User: The target is the bacterial large ribosomal subunit protein uL24: MKIKKGDTVHILSGKDRGKQGRVIEARPKDKRVVVENLNMIKRHTRPRPMSSPSRMGQQQLQPGGVIEKAAPIQLSNVMLVCPVCNRPTRVGIEVRDVKSGESSRRVRVCKRDDCREAIDK
The starting minibinder is: QIEEVLSKFKSKDAFLNFFIDFVLEKVPENDRYALLKFILNQFEEEEEDEYDPKKVLSFFKKNFPDYIDDFIEFYKERQ

Structure prediction before any mutation:
């Protein structure tokens, strides 16, 4: 999966199209990402029973409330913003040797010809 | 004329980079992000690296013929 937590992405569809935000969670299994402060939904939590004394205590409920959370966005609806050139870009994978020849390292790179800088930190 | 412009790109990546810039700069918002999604889904997930201008021409004419003239003009502005 070419987009990871901490990346900045440009949103391509929906109510937030044209906006940018930071990925706070990547979901490779579902091919979705959660982007900070984008695709916000409200959830109502239901009151839930709490641990309480049985006989003398009343049934205590954890009160319900409203929380806002960023819902997942499909990868097909986002485009990575390169941290070097600050433009929406396609991501390439380059295999780079580490010193000592221990293992090849796969590095994400910006595919723009005038950048081609590493995206991974 | 479009055939000539498409033949000037040296690779699929060169074409895609230029096309993405074209879409972001010249295509109206109503169509812009739909075109970006379409291109990314059609080309980015393929492992084929060969650039075939005839395939690109057919793709361009089939899927967004209305933007052909605008694309040519955008290319000429960058010469």
């Amino acid at each position: 999966m070419k987009i990871k937590k901490g990346d900045t992405v440009h949103i391509l569809s929906g109510k937030d199209r044209g906006k940018q935000g930071r990925v706070i969670e990547a979901r490779p299994k579902d091919k979705r990402v959660v982007v900070e402060n984008l695709n916000m939904i409200k959830r109502h939590t239901r009151p839930r029973p709490m641990s309480s004394p049985s006989r003398m205590g009343q049934q205590q409920l954890q009160p319900g409330g409203v929380i806002e959370k960023a819902a997942p966005i499909q990868l097909s609806n986002v485009m990575l913003v390169c941290p070097v050139c600050n433009r929406p870009t396609r991501v390439g994978i380059e295999v780079r040797d580490v010193k000592s020849g221990e293992s090849s390292r796969r590095v994400r790179v910006c595919k723009r010809d005038d950048c081609r800088e590493a995206i991974d930190k | 004329q479009i055939e000539e412009v498409l033949s000037k790109f040296k690779s699929k990546d060169a074409f895609l980079n230029f096309f993405i810039d074209f879409v972001l700069e010249k295509v109206p918002e109503n169509d812009r992000y739909a075109l970006l999604k379409f291109i990314l889904n059609q080309f980015e997930e393929e492992e084929e690296d060969e650039y075939d201008p005839k395939k690109v021409l057919s793709f361009f004419k089939k899927n967004f013929p209305d933007y052909i003239d605008d694309f040519i003009e955008f290319y000429k502005e960058r010469q």
How does it sit?

Reply: The structures and outcomes here are all computed, and none is measured in an assay. The binder mainly uses its second and third helices. On helix 2, D13 forms salt bridges with target R90 and K111, and D21 with target R112, while L16, I20 and L24 lie against the target's R90, M79 and P88. On helix 3, E29 pairs with target R17, and Y33, L36, K37 and L40 cover the area around target L12 and M79. Each round is compared with the template, meaning the best design so far.

User: What is the binding consequence of N30L?

Reply: A large predicted decline. Binder N30, on helix 3, has no steady contact with the target, yet with leucine there the binder finds no reliable pose. The contacts don't explain this, though a greasy side chain may be unwelcome near the target's charged R17.

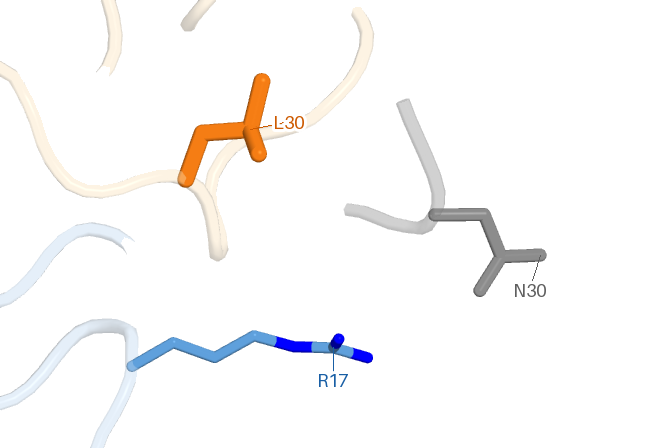
N30L laid onto the template's pose near target R17, with the old side chain gray, the new one orange and target residues blue. Only one of the repeated predictions is pictured each time, with dashes for its possible hydrogen bonds; only those that persist from model to model count as bonds in the text.

User: Give me a call on K37I: keep, cut, or indifferent?

Reply: Indifferent; predicted binding is about flat, so the template stays. Binder K37, on helix 3, rests on target L12 and hydrogen-bonds to target N77. Isoleucine keeps the L12 contact and gives up the bond, which suggests that bond is dispensable.

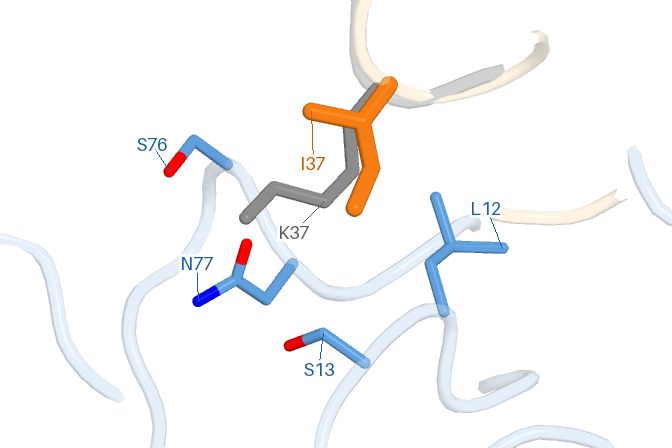
K37I with target L12, S13, S76 and N77.

User: How would E44D change the binder's engagement with the target?

Reply: It leaves predicted engagement about the same and isn't adopted. Binder E44, in a loop, lies against target R90, whereas the shorter aspartate only grazes target K2. The pose shifts and binder K37 leaves target L12, so neither old contact seems essential.

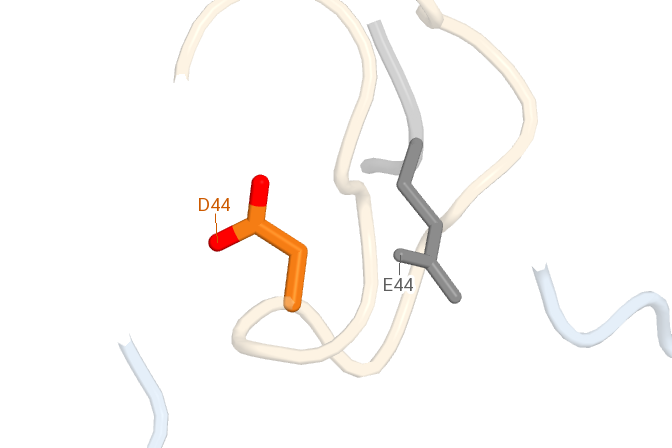
E44D, with the old binder laid onto the new pose and no target residue near enough to draw.

User: Would you keep the L24H variant or drop it?

Reply: Drop it; predicted binding suffers. Binder L24, on helix 2, sits against target P88, and with histidine the pose becomes uncertain. Proline's nonpolar ring probably suits leucine better than it suits a polar imidazole.

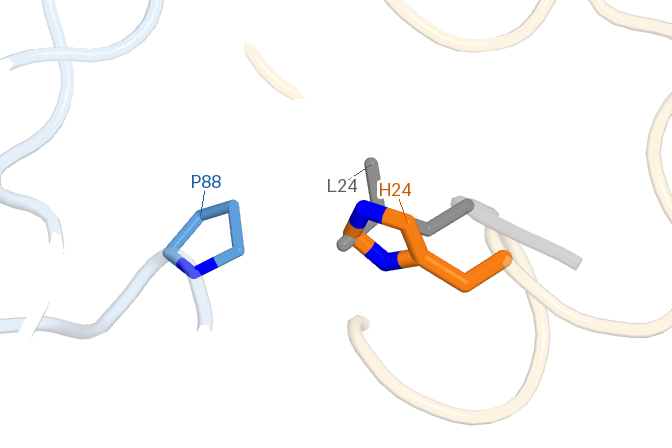
L24H with target P88.

User: Verdict on N17L?

Reply: Predicted to be beneficial, and it becomes the template. Binder N17, on helix 2, hydrogen-bonds to the backbone of target K111 and touches R112. Leucine trades that bond for packing against target T89, K111 and R112. Lysine and arginine have long hydrocarbon stems, which plausibly make a good seat for it. The pose shifts too: binder Y33 gains a hydrogen bond to target H10, L36 reaches target M79 and D13 settles against target K111, while I20 and L40 leave target R90.

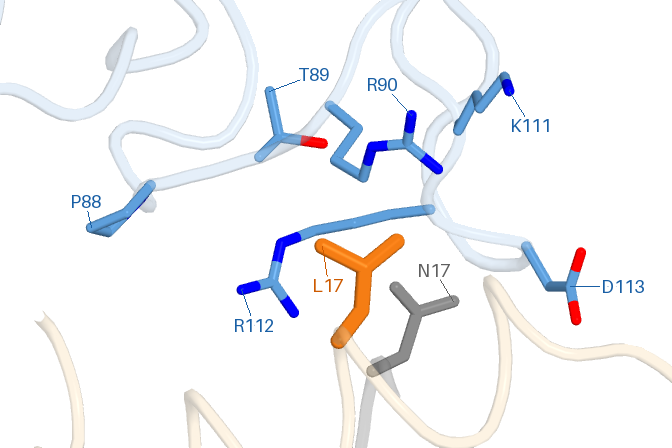
N17L with target P88, T89, R90, K111, R112 and D113.

User: With L40G, does the binder become less sticky toward the target?

Reply: No, it is predicted to become stickier, and the swap joins N17L in the template. Binder L40, on helix 3, now lies against target L12 and M79, while glycine only brushes target S76. Losing hydrophobic contact usually costs something, but binder K37 gains a hydrogen bond to target S76, so removing bulk may let the helix fit more closely.

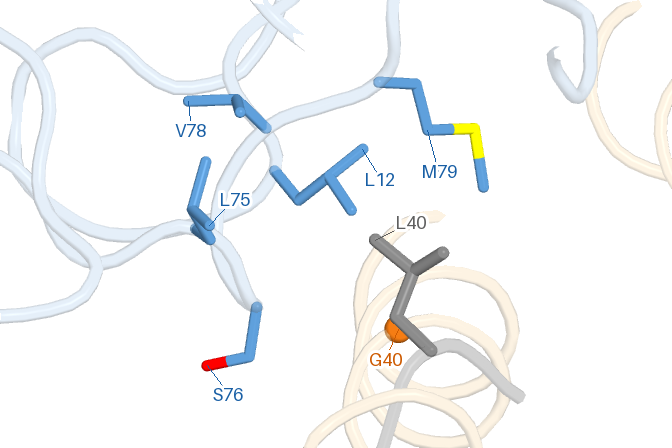
L40G with target L12, L75, S76, V78 and M79.

User: Sum up the binding consequence of K37L.

Reply: A predicted improvement, carried into the template. Binder K37 hydrogen-bonds to target S76 and N77. Leucine instead nestles against target S13 and N77, and binder N41 takes over the bond to S76. Greasiness alone may not be the reason, since isoleucine makes no difference in the starting design. Leucine's shape, its greater ease in a helix or the changed surroundings could all matter.

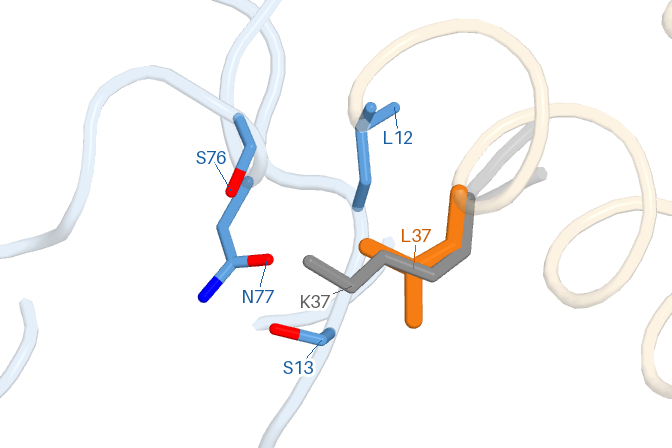
K37L with target L12, S13, S76 and N77.

User: What's your call on K10I?

Reply: Cut; predicted binding worsens sharply. Binder K10, in a loop, forms a salt bridge with target D113, and isoleucine makes no lasting contact. Farther off, binder E29 and N30 lose their bonds to target R17, and Y33 stops packing on target H10. New contacts with target R90 from binder L17 and E44 don't compensate. The charge pair may help hold the whole binder in position.

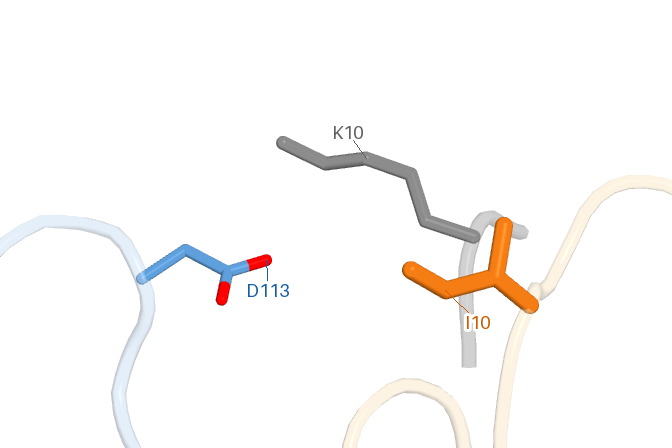
K10I with target D113.

User: How would D21S change engagement?

Reply: It greatly weakens predicted engagement. Binder D21, on helix 2, forms a salt bridge with target R112. Serine still hydrogen-bonds to that arginine, and binder L17 picks up target R90, but a neutral hydroxyl seems a poor substitute for a carboxylate on this positively charged patch.

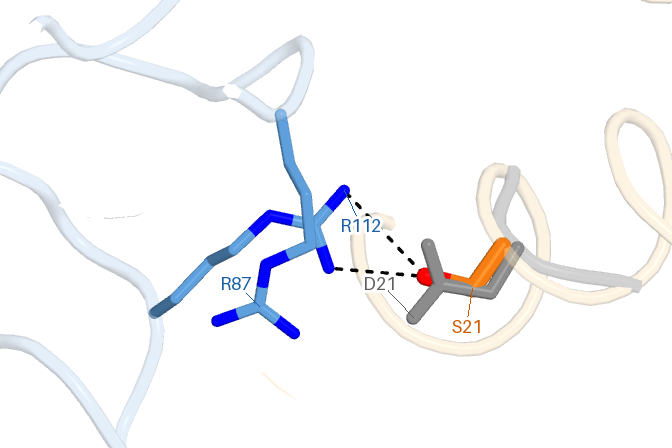
D21S with target R87 and R112.

User: Keep L36M or drop it?

Reply: Drop it; modelled binding suffers. Binder L36, on helix 3, fits against target L12 and M79, and so does methionine. However, binder K10 loses its salt bridge to target D113, N30 its bond to target R17, and Y33 its packing on target H10. The longer, more flexible side chain may seat the helix a little differently.

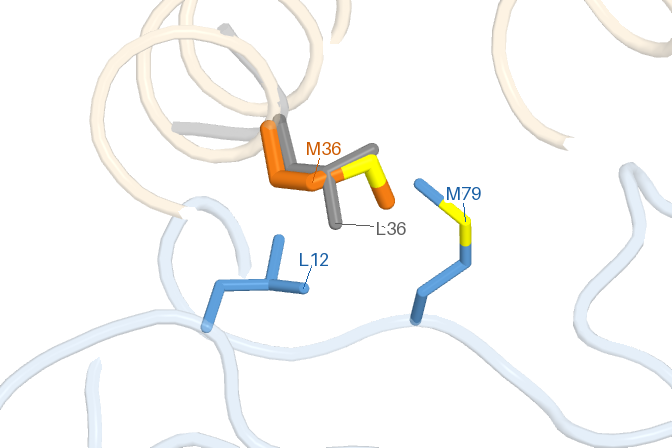
L36M with target L12 and M79.

User: Verdict on Y33P?

Reply: Predicted to be highly detrimental. Binder Y33, on helix 3, hydrogen-bonds to target H10 and spreads its ring across target H10, L12, R17 and G18. With proline, no dependable pose emerges. Proline removes that broad surface and also tends to break helices, and either could be responsible.

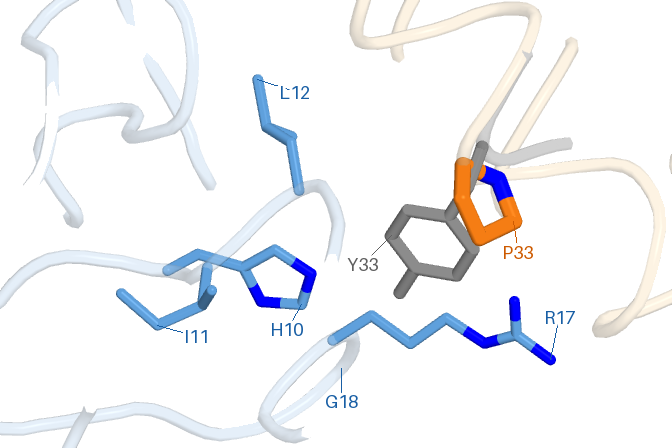
Y33P with target H10, I11, L12, R17 and G18.

User: Does L36N make the binder less sticky?

Reply: Yes, far less sticky in the prediction. Asparagine still touches target L12 and adds a hydrogen bond to its backbone, but loses leucine's contact with target M79. Binder K10, L24 and N30 also lose their links to target D113, P88 and R17, respectively, despite small additions elsewhere. A polar amide probably fits this hydrophobic spot poorly, even when it finds a partner.

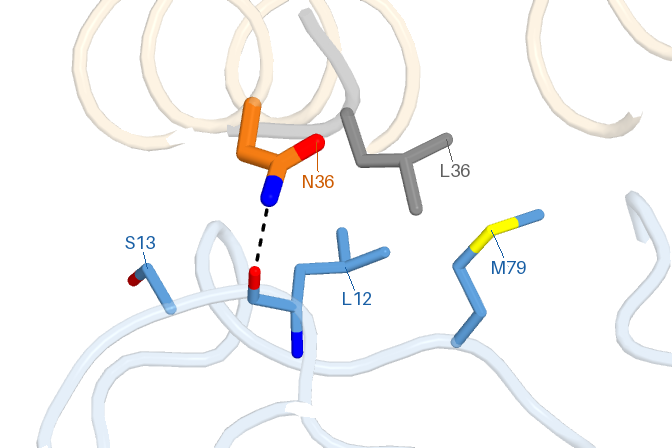
L36N with target L12, S13 and M79.

User: Briefly, what is the consequence of D21E together with F43Y?

Reply: A steep predicted decline. Glutamate keeps binder D21's salt bridge to target R112 and adds one to target R87. At binder position 43, in a loop, tyrosine lies on target R90 just as phenylalanine does. Meanwhile binder L36 and I39 come off target M79, and K10 loses its bridge to target D113. Neither swap can be blamed individually, but an extra salt bridge is evidently no guarantee of a better design.

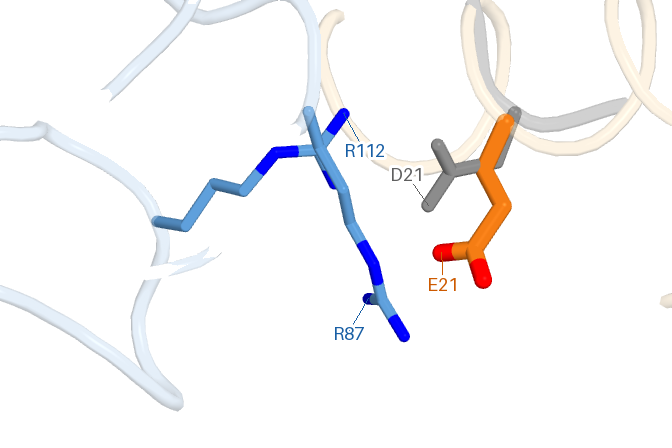
D21E with target R87 and R112.

User: Keep, cut, or indifferent on L16I?

Reply: Cut; computed binding is much worse. At this helix 2 position, both side chains touch target R90. Binder L17 and L37 gain some packing, but K10 loses its bridge to target D113, and E29 and N30 let go of target R17. The local contact doesn't account for this; isoleucine's branch next to the backbone may disturb how the helix sits.

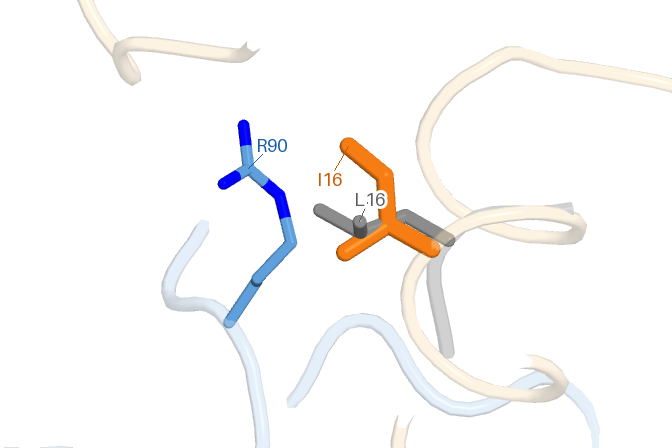
L16I with target R90.

User: How would L37K with P65S change engagement?

Reply: Together they are predicted to weaken it greatly. Restoring lysine at binder position 37 exchanges packing on target S13 and N77 for a hydrogen bond to N77. Binder position 65, on helix 5, has no steady target contact either way. Binder Y33 also leaves target H10, and K10 loses its bridge to target D113. The direction agrees with the earlier K37L result, though P65S may contribute.

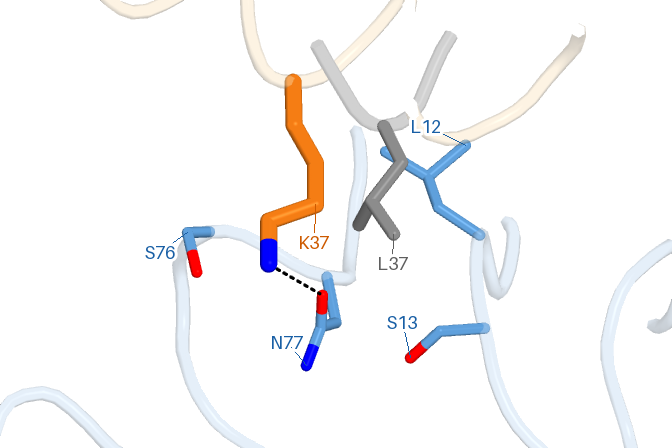
L37K with target L12, S13, S76 and N77.

User: Would you keep L36F or drop it?

Reply: Drop it; predicted binding suffers badly. With phenylalanine replacing the leucine against target L12 and M79, the binder has no trustworthy pose. The ring may be too bulky. Taken with methionine and asparagine, this suggests the site selects for shape as well as hydrophobicity.

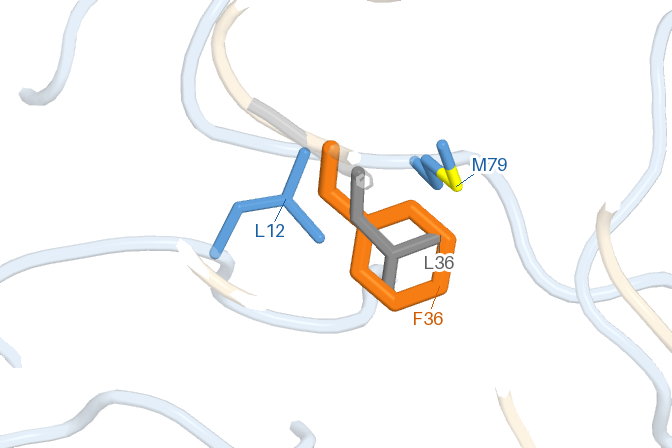
L36F laid onto the template's pose, with target L12 and M79.

User: Verdict on N30D plus L35V?

Reply: Beneficial in the prediction, and both enter the template. On helix 3, binder N30's hydrogen bond to target R17 becomes a salt bridge with aspartate, while neither leucine nor valine at binder position 35 steadily touches the target. Binder K10 also moves near target R116, a like charge. The new bridge is the likelier cause, and would fit leucine's poor showing at position 30, but neither swap is tested alone.

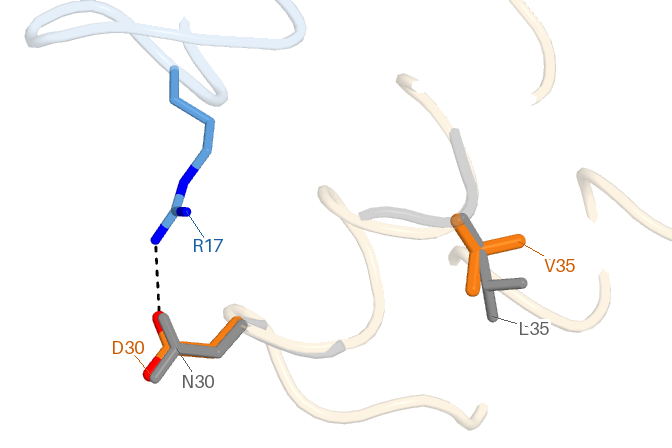
N30D and L35V, with target R17.

User: Which design is best overall?

Reply: The one carrying N17L, N30D, L35V, K37L and L40G: QIEEVLSKFKSKDAFLLFFIDFVLEKVPEDDRYAVLLFIGNQFEEEEEDEYDPKKVLSFFKKNFPDYIDDFIEFYKERQ
It is predicted to bind far better than the starting design, with a confidently modelled interface.

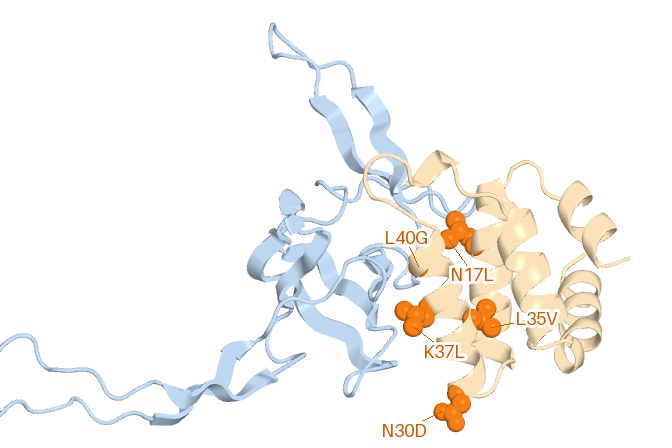
The final complex, with the target pale blue, the binder pale orange and side chains that differ from the start as orange spheres.

User: So what does this target want from a binder?

Reply: The predictions favor a well-fitted nonpolar center with complementary charges around it. In the center, binder Y33 covers target H10, L12, R17 and G18, and L36 fits against target L12 and M79, with binder I20 and I39 also on M79. Leucine is favored at binder position 17 against target T89, K111 and R112, at 16 against target R90, at 24 against target P88, and at 37 against target S13 and N77. At binder position 40, glycine fares better than leucine.

Around the edge, the target's basic residues are met by acids: binder D21 with target R112, and E29 and D30 with target R17. Binder D13 and D49 pair with target R90 and K111, and E48 with target K2, though no swap probes those positions. The target's acidic D113 favors the lysine at binder position 10.

The predictions argue against removing the charge at binder positions 10 or 21, or introducing leucine at 30, histidine at 24 or proline at 33. They also disfavor a polar, longer or bulkier side chain at 36, and even a swap as mild as L16I.